# Shaping a minibinder against a YhbY family RNA-binding protein

The binder covers a patch of strands, loops and neighboring helices on a YhbY family RNA-binding protein from Erysipelotrichia. This surface mixes positively charged side chains with hydrophobic ones. All structures and binding effects here are predictions from computer models, not measurements.

Target sequence: MLSNKDRQELFALSNKLKIRYIIGKDNLSAKVFEMLDKALTANELIKVSINKHAEGEVEFFAKSISEKLGCFLIKIVGRTIVLYRQSPKRKVK

Starting minibinder, 89 residues: SSPAGIAEAAKFFRENFPVPAKFASRVILIAVGGGAADADDDDEEEVEAAEFLAENLQANGVTTPEEAIEFFKDNREEVQELIKDLLLQ

The predicted pose of the binder on its target:
Amino acid sequence: MLSNKDRQELFALSNKLKIRYIIGKDNLSAKVFEMLDKALTANELIKVSINKHAEGEVEFFAKSISEKLGCFLIKIVGRTIVLYRQSPKRKVK
Amino acid sequence: SSPAGIAEAAKFFRENFPVPAKFASRVILIAVGGGAADADDDDEEEVEAAEFLAENLQANGVTTPEEAIEFFKDNREEVQELIKDLLLQ
């Protein structure tokens, strides 16, 4: 679905994002998935930062989120994950 | 959550992060105070930012003022970056 060009453009846009979600040391939970699901619906493109004390590799968090929420993993930079999911209800204003 | 606990967490937040006192109080109140303070505010951008940070707290299991303080201590760097993104840009 997404080309490499599309992914590069989305990553470039992510560097201008004012929105960042934090996963603290208590790992993924239903509340975290609900927050991220709402975030993707509202914004389409988001950044998620994984606390350094969270259990698990960043790659495992990225895979779990993308599979559960049906979103694309755009890029991993350190402990930050860039995610994208197209949404008809996005809040662009 | 008790009003005194909420006030203490808000005080911790504004003393340790570059946020206005009203913003700090609003975040704690939304996250653990059982509801929004209010609708009737001139600064919609700050209200939206406070709701966003409060959602981050709630999603991470914060349900009490003491847990909010712990979250800020454990996630200081991440919260500082988020505040820059939301408020200081």
């Amino acid at each position: 679905m997404l080309s490499n060009k599309d992914r590069q453009e989305l990553f470039a846009l992510s560097n201008k994002l004012k929105i960042r979600y934090i996963i603290g040391k208590d790992n993924l939970s239903a509340k975290v998935f609900e927050m991220l699901d709402k975030a993707l619906t509202a914004n389409e493109l988001i950044k998620v930062s994984i606390n350094k004390h969270a259990e698990g590799e960043v790659e495992f968090f990225a895979k779990s989120i993308s599979e559960k929420l049906g979103c694309f993993l755009i890029k991993i930079v350190g402990r930050t994950i860039v995610l994208y999911r197209q949404s008809p209800k996005r809040k662009v204003k | 959550s008790s009003p005194a606990g909420i006030a203490e967490a808000a005080k911790f937040f504004r003393e340790n992060f570059p946020v206005p006192a009203k913003f700090a109080s609003r975040v704690i109140l939304i996250a653990v105070g059982g509801g929004a303070a209010d609708a009737d505010d001139d600064d919609e951008e700050e209200v939206e930012a406070a709701e966003f940070l409060a959602e981050n707290l709630q999603a991470n299991g914060v349900t009490t003022p003491e847990e909010a303080i712990e979250f800020f201590k454990d996630n200081r760097e991440e919260v500082q970056e988020l505040i820059k993104d939301l408020l200081l840009q």

Each variant is built on and compared with the template, the best design so far. Swaps always refer to the binder.

## 1. What does D74S/N75Y do?

This variant is a poorer predicted binder. In the template's helix 4, Asp74 forms a salt bridge with target Lys25, and Asn75 hydrogen-bonds to target Asn51. Serine lacks the charge and tyrosine is much bulkier than asparagine. Either could matter, but the variant has no reliable pose to inspect.

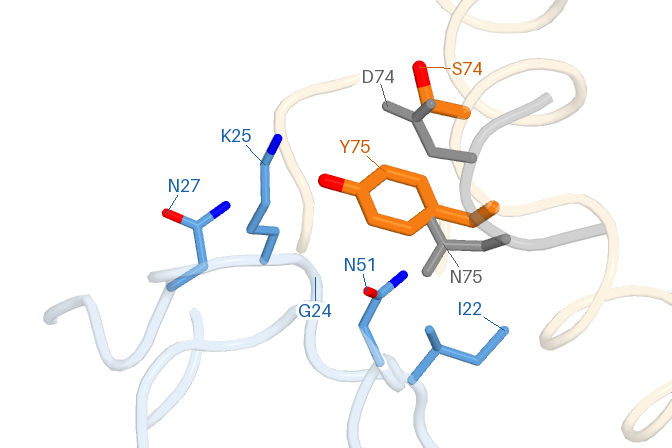
D74S/N75Y near target Lys25 and Asn51, with old side chains in gray, new ones in orange and target residues in blue. In every panel, a dashed line is a polar contact in that particular model; the text counts only contacts that most of the models share.

## 2. How does N60R/N75V fare?

It comes out behind in the prediction. Binder Asn60, in helix 3, hydrogen-bonds to the backbone of target Ile22 and Gly24. Arginine may be too long for that job, while valine cannot keep Asn75's side-chain hydrogen bond. The modelled placement is uncertain.

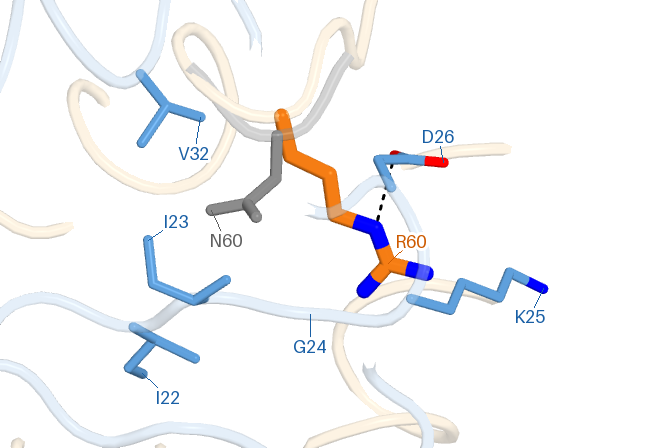
N60R beside target Ile22, Ile23 and Gly24.

## 3. What happens with N56Y alone?

The swap is predicted to be strongly deleterious. Asn56, in helix 3, hydrogen-bonds to the backbone of target Ile22. With tyrosine no convincing pose emerges, which suggests that a large ring cannot stand in for the amide.

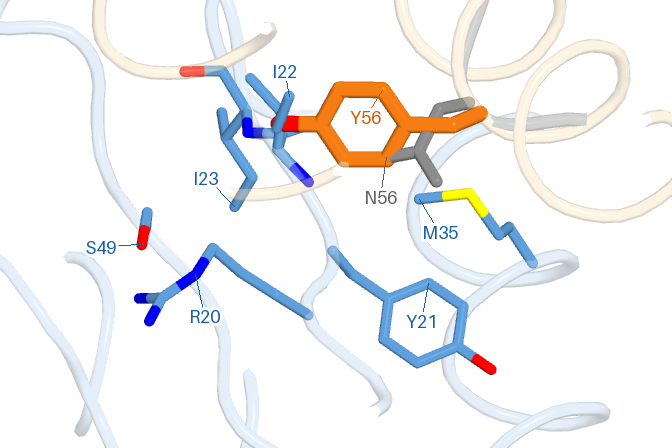
N56Y laid onto the template's pose, near target Tyr21, Ile22 and Met35.

## 4. Where does N75I/D85Q land?

It lands behind the template in the prediction, without a dependable pose. Isoleucine gives up Asn75's bond to target Asn51. Farther along helix 4, Asp85 lies against target Lys18 and pairs with Arg20, a salt bridge that neutral glutamine cannot form. Either loss could be responsible.

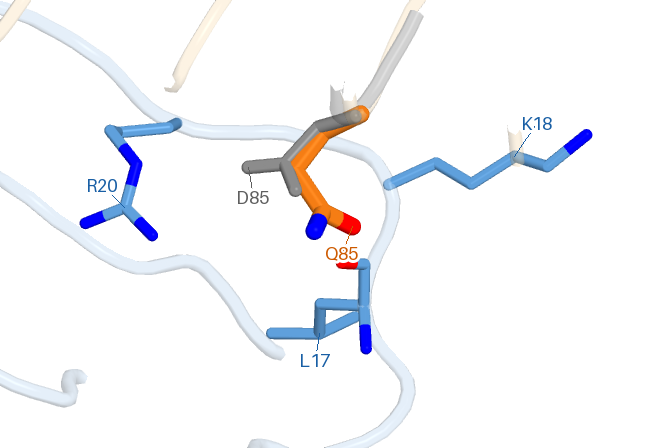
D85Q laid onto the template's pose, near target Lys18 and Arg20.

## 5. What is the effect of A21P/E66A?

The pair is predicted to be about neutral, and the template stays. Neither position 21 in helix 2 nor position 66 in helix 4 keeps a steady contact with the target, before or after.

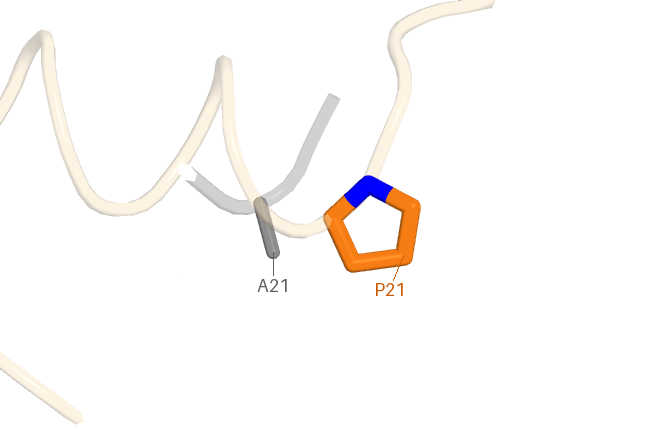
A21P, with no target residue close enough to draw.

## 6. What about N56Y/Q58D?

This is a much poorer predicted binder, with no trustworthy pose. Tyrosine again removes the amide that bonds to target Ile22, while Gln58 in helix 3 only grazes target Lys31. Since N56Y alone already causes a large predicted loss, little can be learned about Q58D.

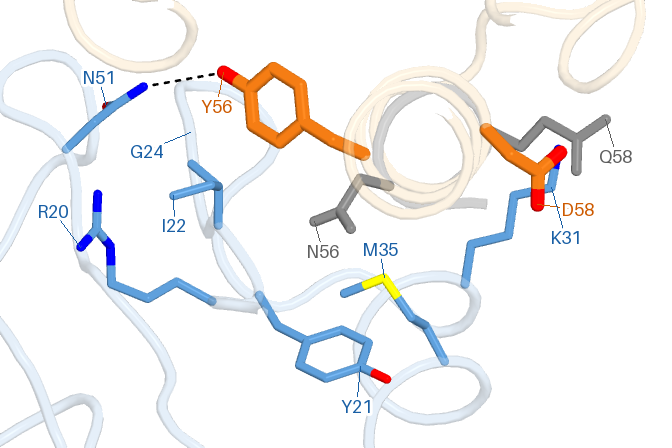
N56Y/Q58D near target Tyr21, Ile22, Lys31 and Met35.

## 7. How does N56D/E81Q compare?

It falls far behind in the prediction, and its placement is unresolved. Aspartate resembles Asn56 in shape but has no side-chain hydrogen to donate, so it may be unable to keep the bond to the target backbone. E81Q also removes a negative charge in helix 4 beside target Arg20, so the cause may be shared.

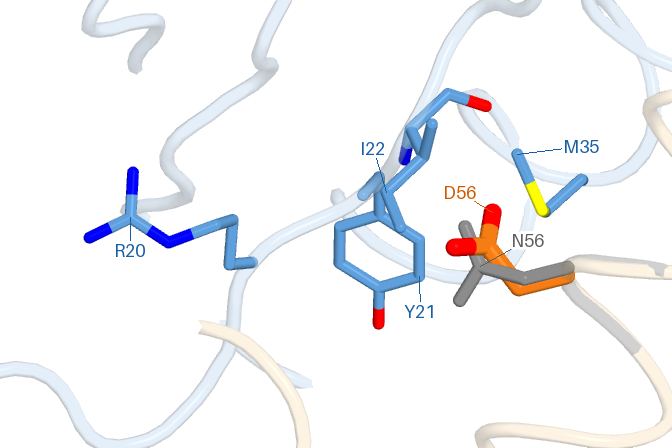
N56D laid onto the template's pose, near target Arg20, Tyr21 and Ile22.

## 8. What comes of T63E/E78I?

The variant is a better predicted binder and becomes the template. In helix 4, Glu78 lay against target Ile22 and Asn51, whereas Ile78 meets Ile22 and Ser49. Binder Asn56 now packs against Ile22 too. A hydrophobic neighbor plausibly suits that isoleucine better than a charged one. Loop residue Glu63, however, newly brushes target Lys31 and may also contribute.

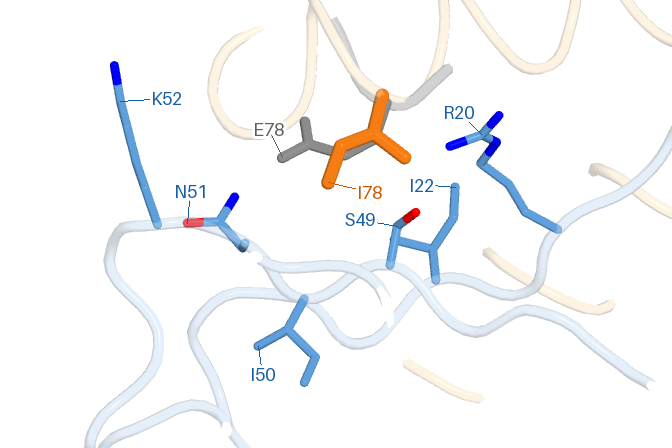
E78I beside target Ile22, Ser49 and Asn51.

## 9. What does N56Q/E77P change?

These swaps are predicted to be beneficial, and both carry forward. Gln56 keeps the hydrogen bond and packing at target Ile22, while its longer side chain also reaches Tyr21 and Met35. Position 77, in helix 4, has no lasting target contact either way. The extended amide is the likelier explanation, though it is not tested alone.

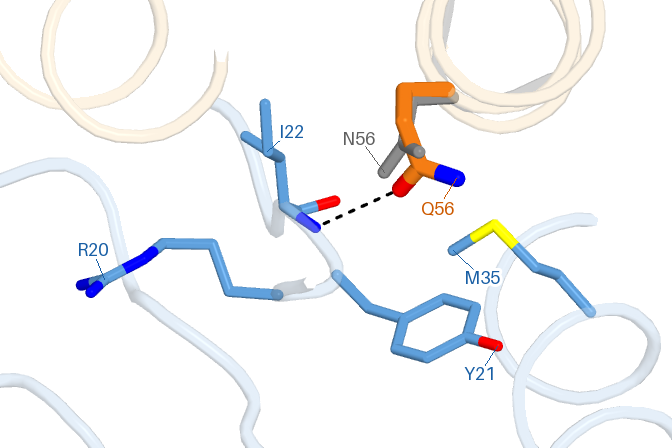
N56Q among target Tyr21, Ile22 and Met35.

## 10. How does F71V/L86Y do?

It is a far poorer predicted binder, lacking a credible pose. Both swaps sit in helix 4. Phe71 rests on target Ile22, which valine may be too short to reach. Leu86 only skims target Lys18 and Ile19, where tyrosine adds bulk. Their effects cannot be separated.

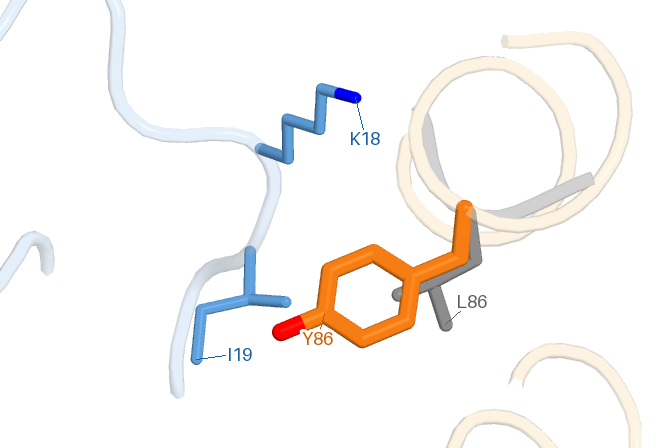
L86Y laid onto the template's pose, near target Lys18 and Ile19.

## 11. What follows from F52V/L82A?

It comes out ahead in the prediction and is the new template. In helix 3, Phe52 covered target Ile19, Arg20 and Tyr21, but Val52 touches only Ile19. In helix 4, Leu82 met Ile19 and Arg20, and Ala82 keeps just Arg20.

Elsewhere, binder Ile78 gains target Ile50 and binder Asp85 gains a salt bridge with target Lys47, although Gln56 stops packing against Ile22. The smaller side chains may let the helices settle into a better fit.

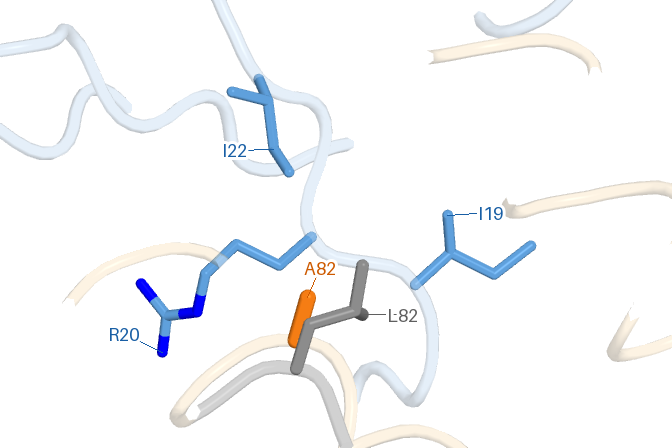
L82A near target Ile19, Arg20 and Ile22.

## 12. Where does Q56L/I78N leave the design?

It leaves it far behind in the prediction, with no reliable pose. In the template, Gln56 hydrogen-bonds to the backbone of target Arg20 and Ile22, which leucine's side chain cannot do. Asparagine, meanwhile, puts a polar group where Ile78 nestles against target Ile22, Ser49, Ile50 and Asn51. Both changes plausibly hurt.

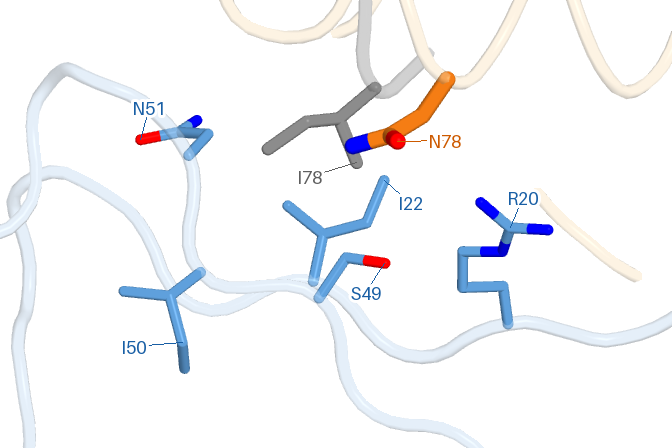
I78N beside target Ile22, Ser49, Ile50 and Asn51.

## 13. What does Q56I/L86V bring?

It is predicted to be strongly deleterious. Ile56 packs against target Tyr21, Ile22 and Met35 but loses glutamine's hydrogen bonds. Val86 keeps Leu86's backbone bond to target Lys18. Binder Val52 and Ala59 pick up target Tyr21 and Val32 respectively, while Ile78 loses Ile50 and Ala82 loses Arg20. Packing at position 56 seemingly cannot replace hydrogen bonding, though L86V may play a part.

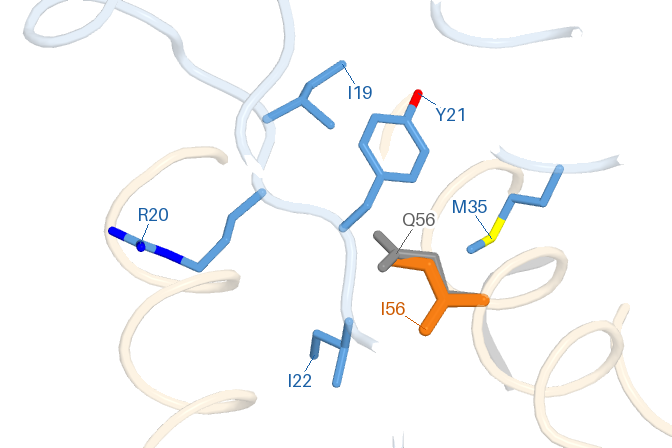
Q56I near target Arg20, Tyr21, Ile22 and Met35.

## 14. How does A59G/A82L turn out?

The result is a much poorer predicted binder. Ala59, in helix 3, fits against target Lys31 and Met35. Glycine, which tends to loosen helices, trades that packing for a backbone bond to target Val32. Leu82 regains target Ile19, but binder Ile78 loses Ile50 and Asn51, and Glu81 loses Arg20. The restored bulk may shift helix 4, although neither swap is isolated.

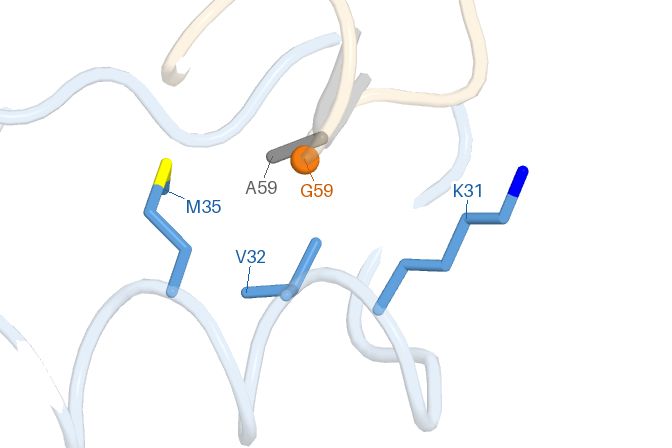
A59G beside target Lys31, Val32 and Met35.

## 15. What happens with I78L/D85P?

The pair trails far behind in the prediction. Leu78 keeps most of isoleucine's contacts but misses target Ile50. Pro85 still touches target Lys18, yet forfeits the salt bridges to Arg20 and Lys47 and may distort helix 4. Binder Glu81 and Ala82 also lose Arg20. With so much changing, leucine itself is hard to judge.

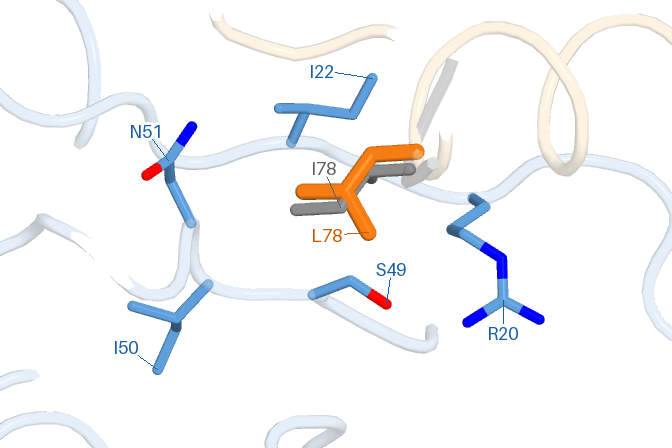
I78L beside target Ile22, Ser49, Ile50 and Asn51.

## 16. What about A59V/N75L?

This variant is predicted to be strongly deleterious, and its pose is uncertain. Branched valine may crowd Ala59's spot against target Lys31 and Met35, while leucine removes Asn75's bond to target Asn51. Every variant replacing Asn75 has a poorer prediction, but each carries another swap too.

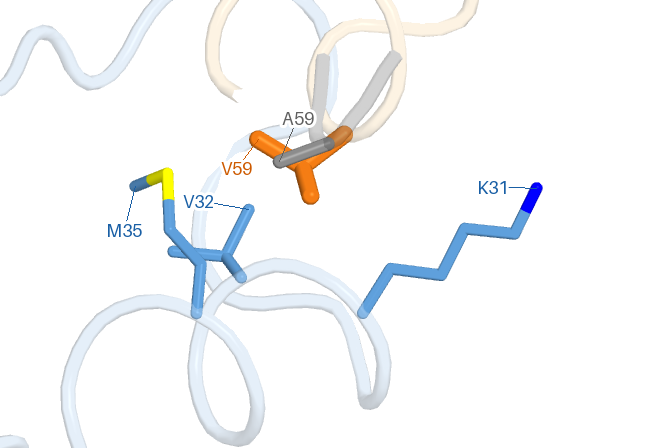
A59V beside target Lys31, Val32 and Met35.

## 17. What does D85S do by itself?

It makes a far poorer predicted binder. Ser85 still touches target Lys18, but the salt bridges to Arg20 and Lys47 vanish, as does binder Ala82's contact with Arg20. This lone swap suggests that the negative charge matters, consistent with the glutamine and proline variants.

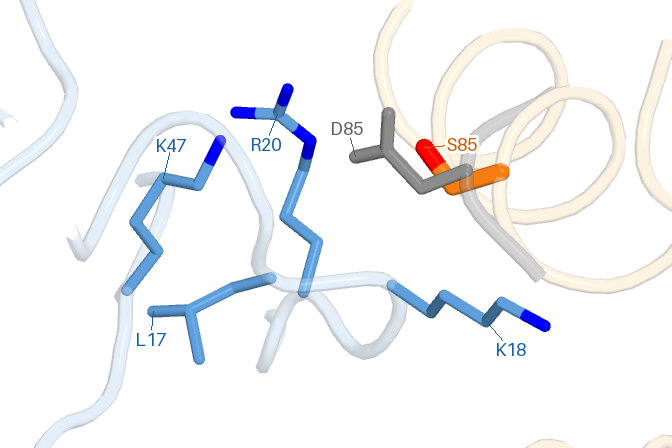
D85S near target Lys18, Arg20 and Lys47.

## 18. How does L88Y fare?

The swap is predicted to be beneficial and joins the template. Neither leucine nor tyrosine at this position in helix 4 holds a steady target contact, although neighboring Gln89 now packs against target Lys16. The effect may be indirect, and the contacts do not fully explain it.

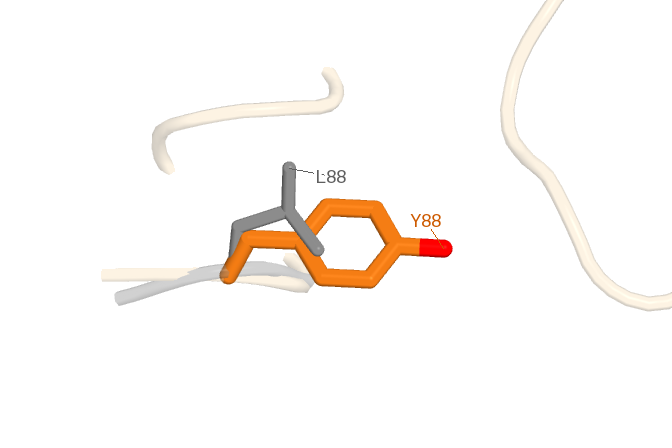
L88Y, with no target residue close enough to draw.

## 19. What is the effect of N60L/E81P?

It comes out far behind in the prediction, without a convincing pose. Leucine cannot make Asn60's hydrogen bonds to the backbone of target Ile22 and Gly24. Proline replaces Glu81, which lies against target Arg20, and may kink helix 4. Either could account for the drop.

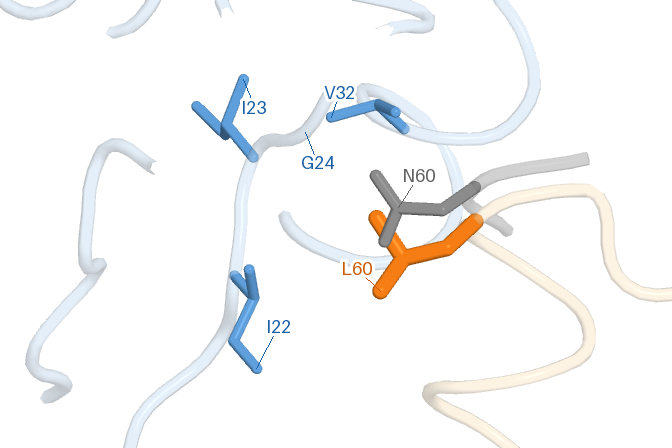
N60L beside target Ile22, Ile23 and Gly24.

## The resulting design

The best design is variant 18, carrying F52V/N56Q/T63E/E77P/E78I/L82A/L88Y. It is a far better predicted binder than the start, and its interface is modelled with confidence.

Final sequence: SSPAGIAEAAKFFRENFPVPAKFASRVILIAVGGGAADADDDDEEEVEAAEVLAEQLQANGVETPEEAIEFFKDNRPIVQEAIKDLLYQ

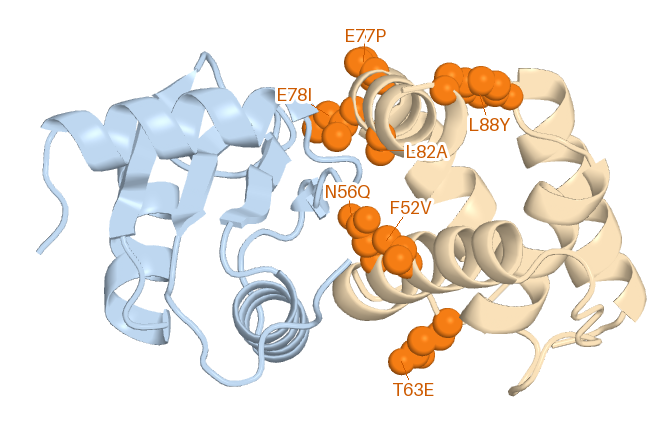
The final complex, with the target in pale blue, the binder in pale orange and side chains that differ from the start as orange spheres.

## What this target wants

The predictions favor binder amides that hydrogen-bond to the target backbone from Arg20 to Gly24: glutamine at position 56 and asparagine at 60. They favor hydrophobic cover for target Ile22, supplied by Ile78 and Phe71, and a negative charge at 85 to pair with target Arg20 and Lys47.

Small side chains appear to suit the remaining space, with Val52 and Ala82 favored as a pair and Ala59 resting against target Met35. Binder Asp74 and Asn75, facing target Lys25 and Asn51, seem worth keeping, though that evidence comes only from paired swaps. Tyr88 is favored for unclear reasons.

The predictions argue most clearly against tyrosine at 56 and losing the charge at 85. Paired swaps also caution against aspartate or purely hydrophobic side chains at 56, glycine or valine at 59, and proline at interface positions 81 and 85.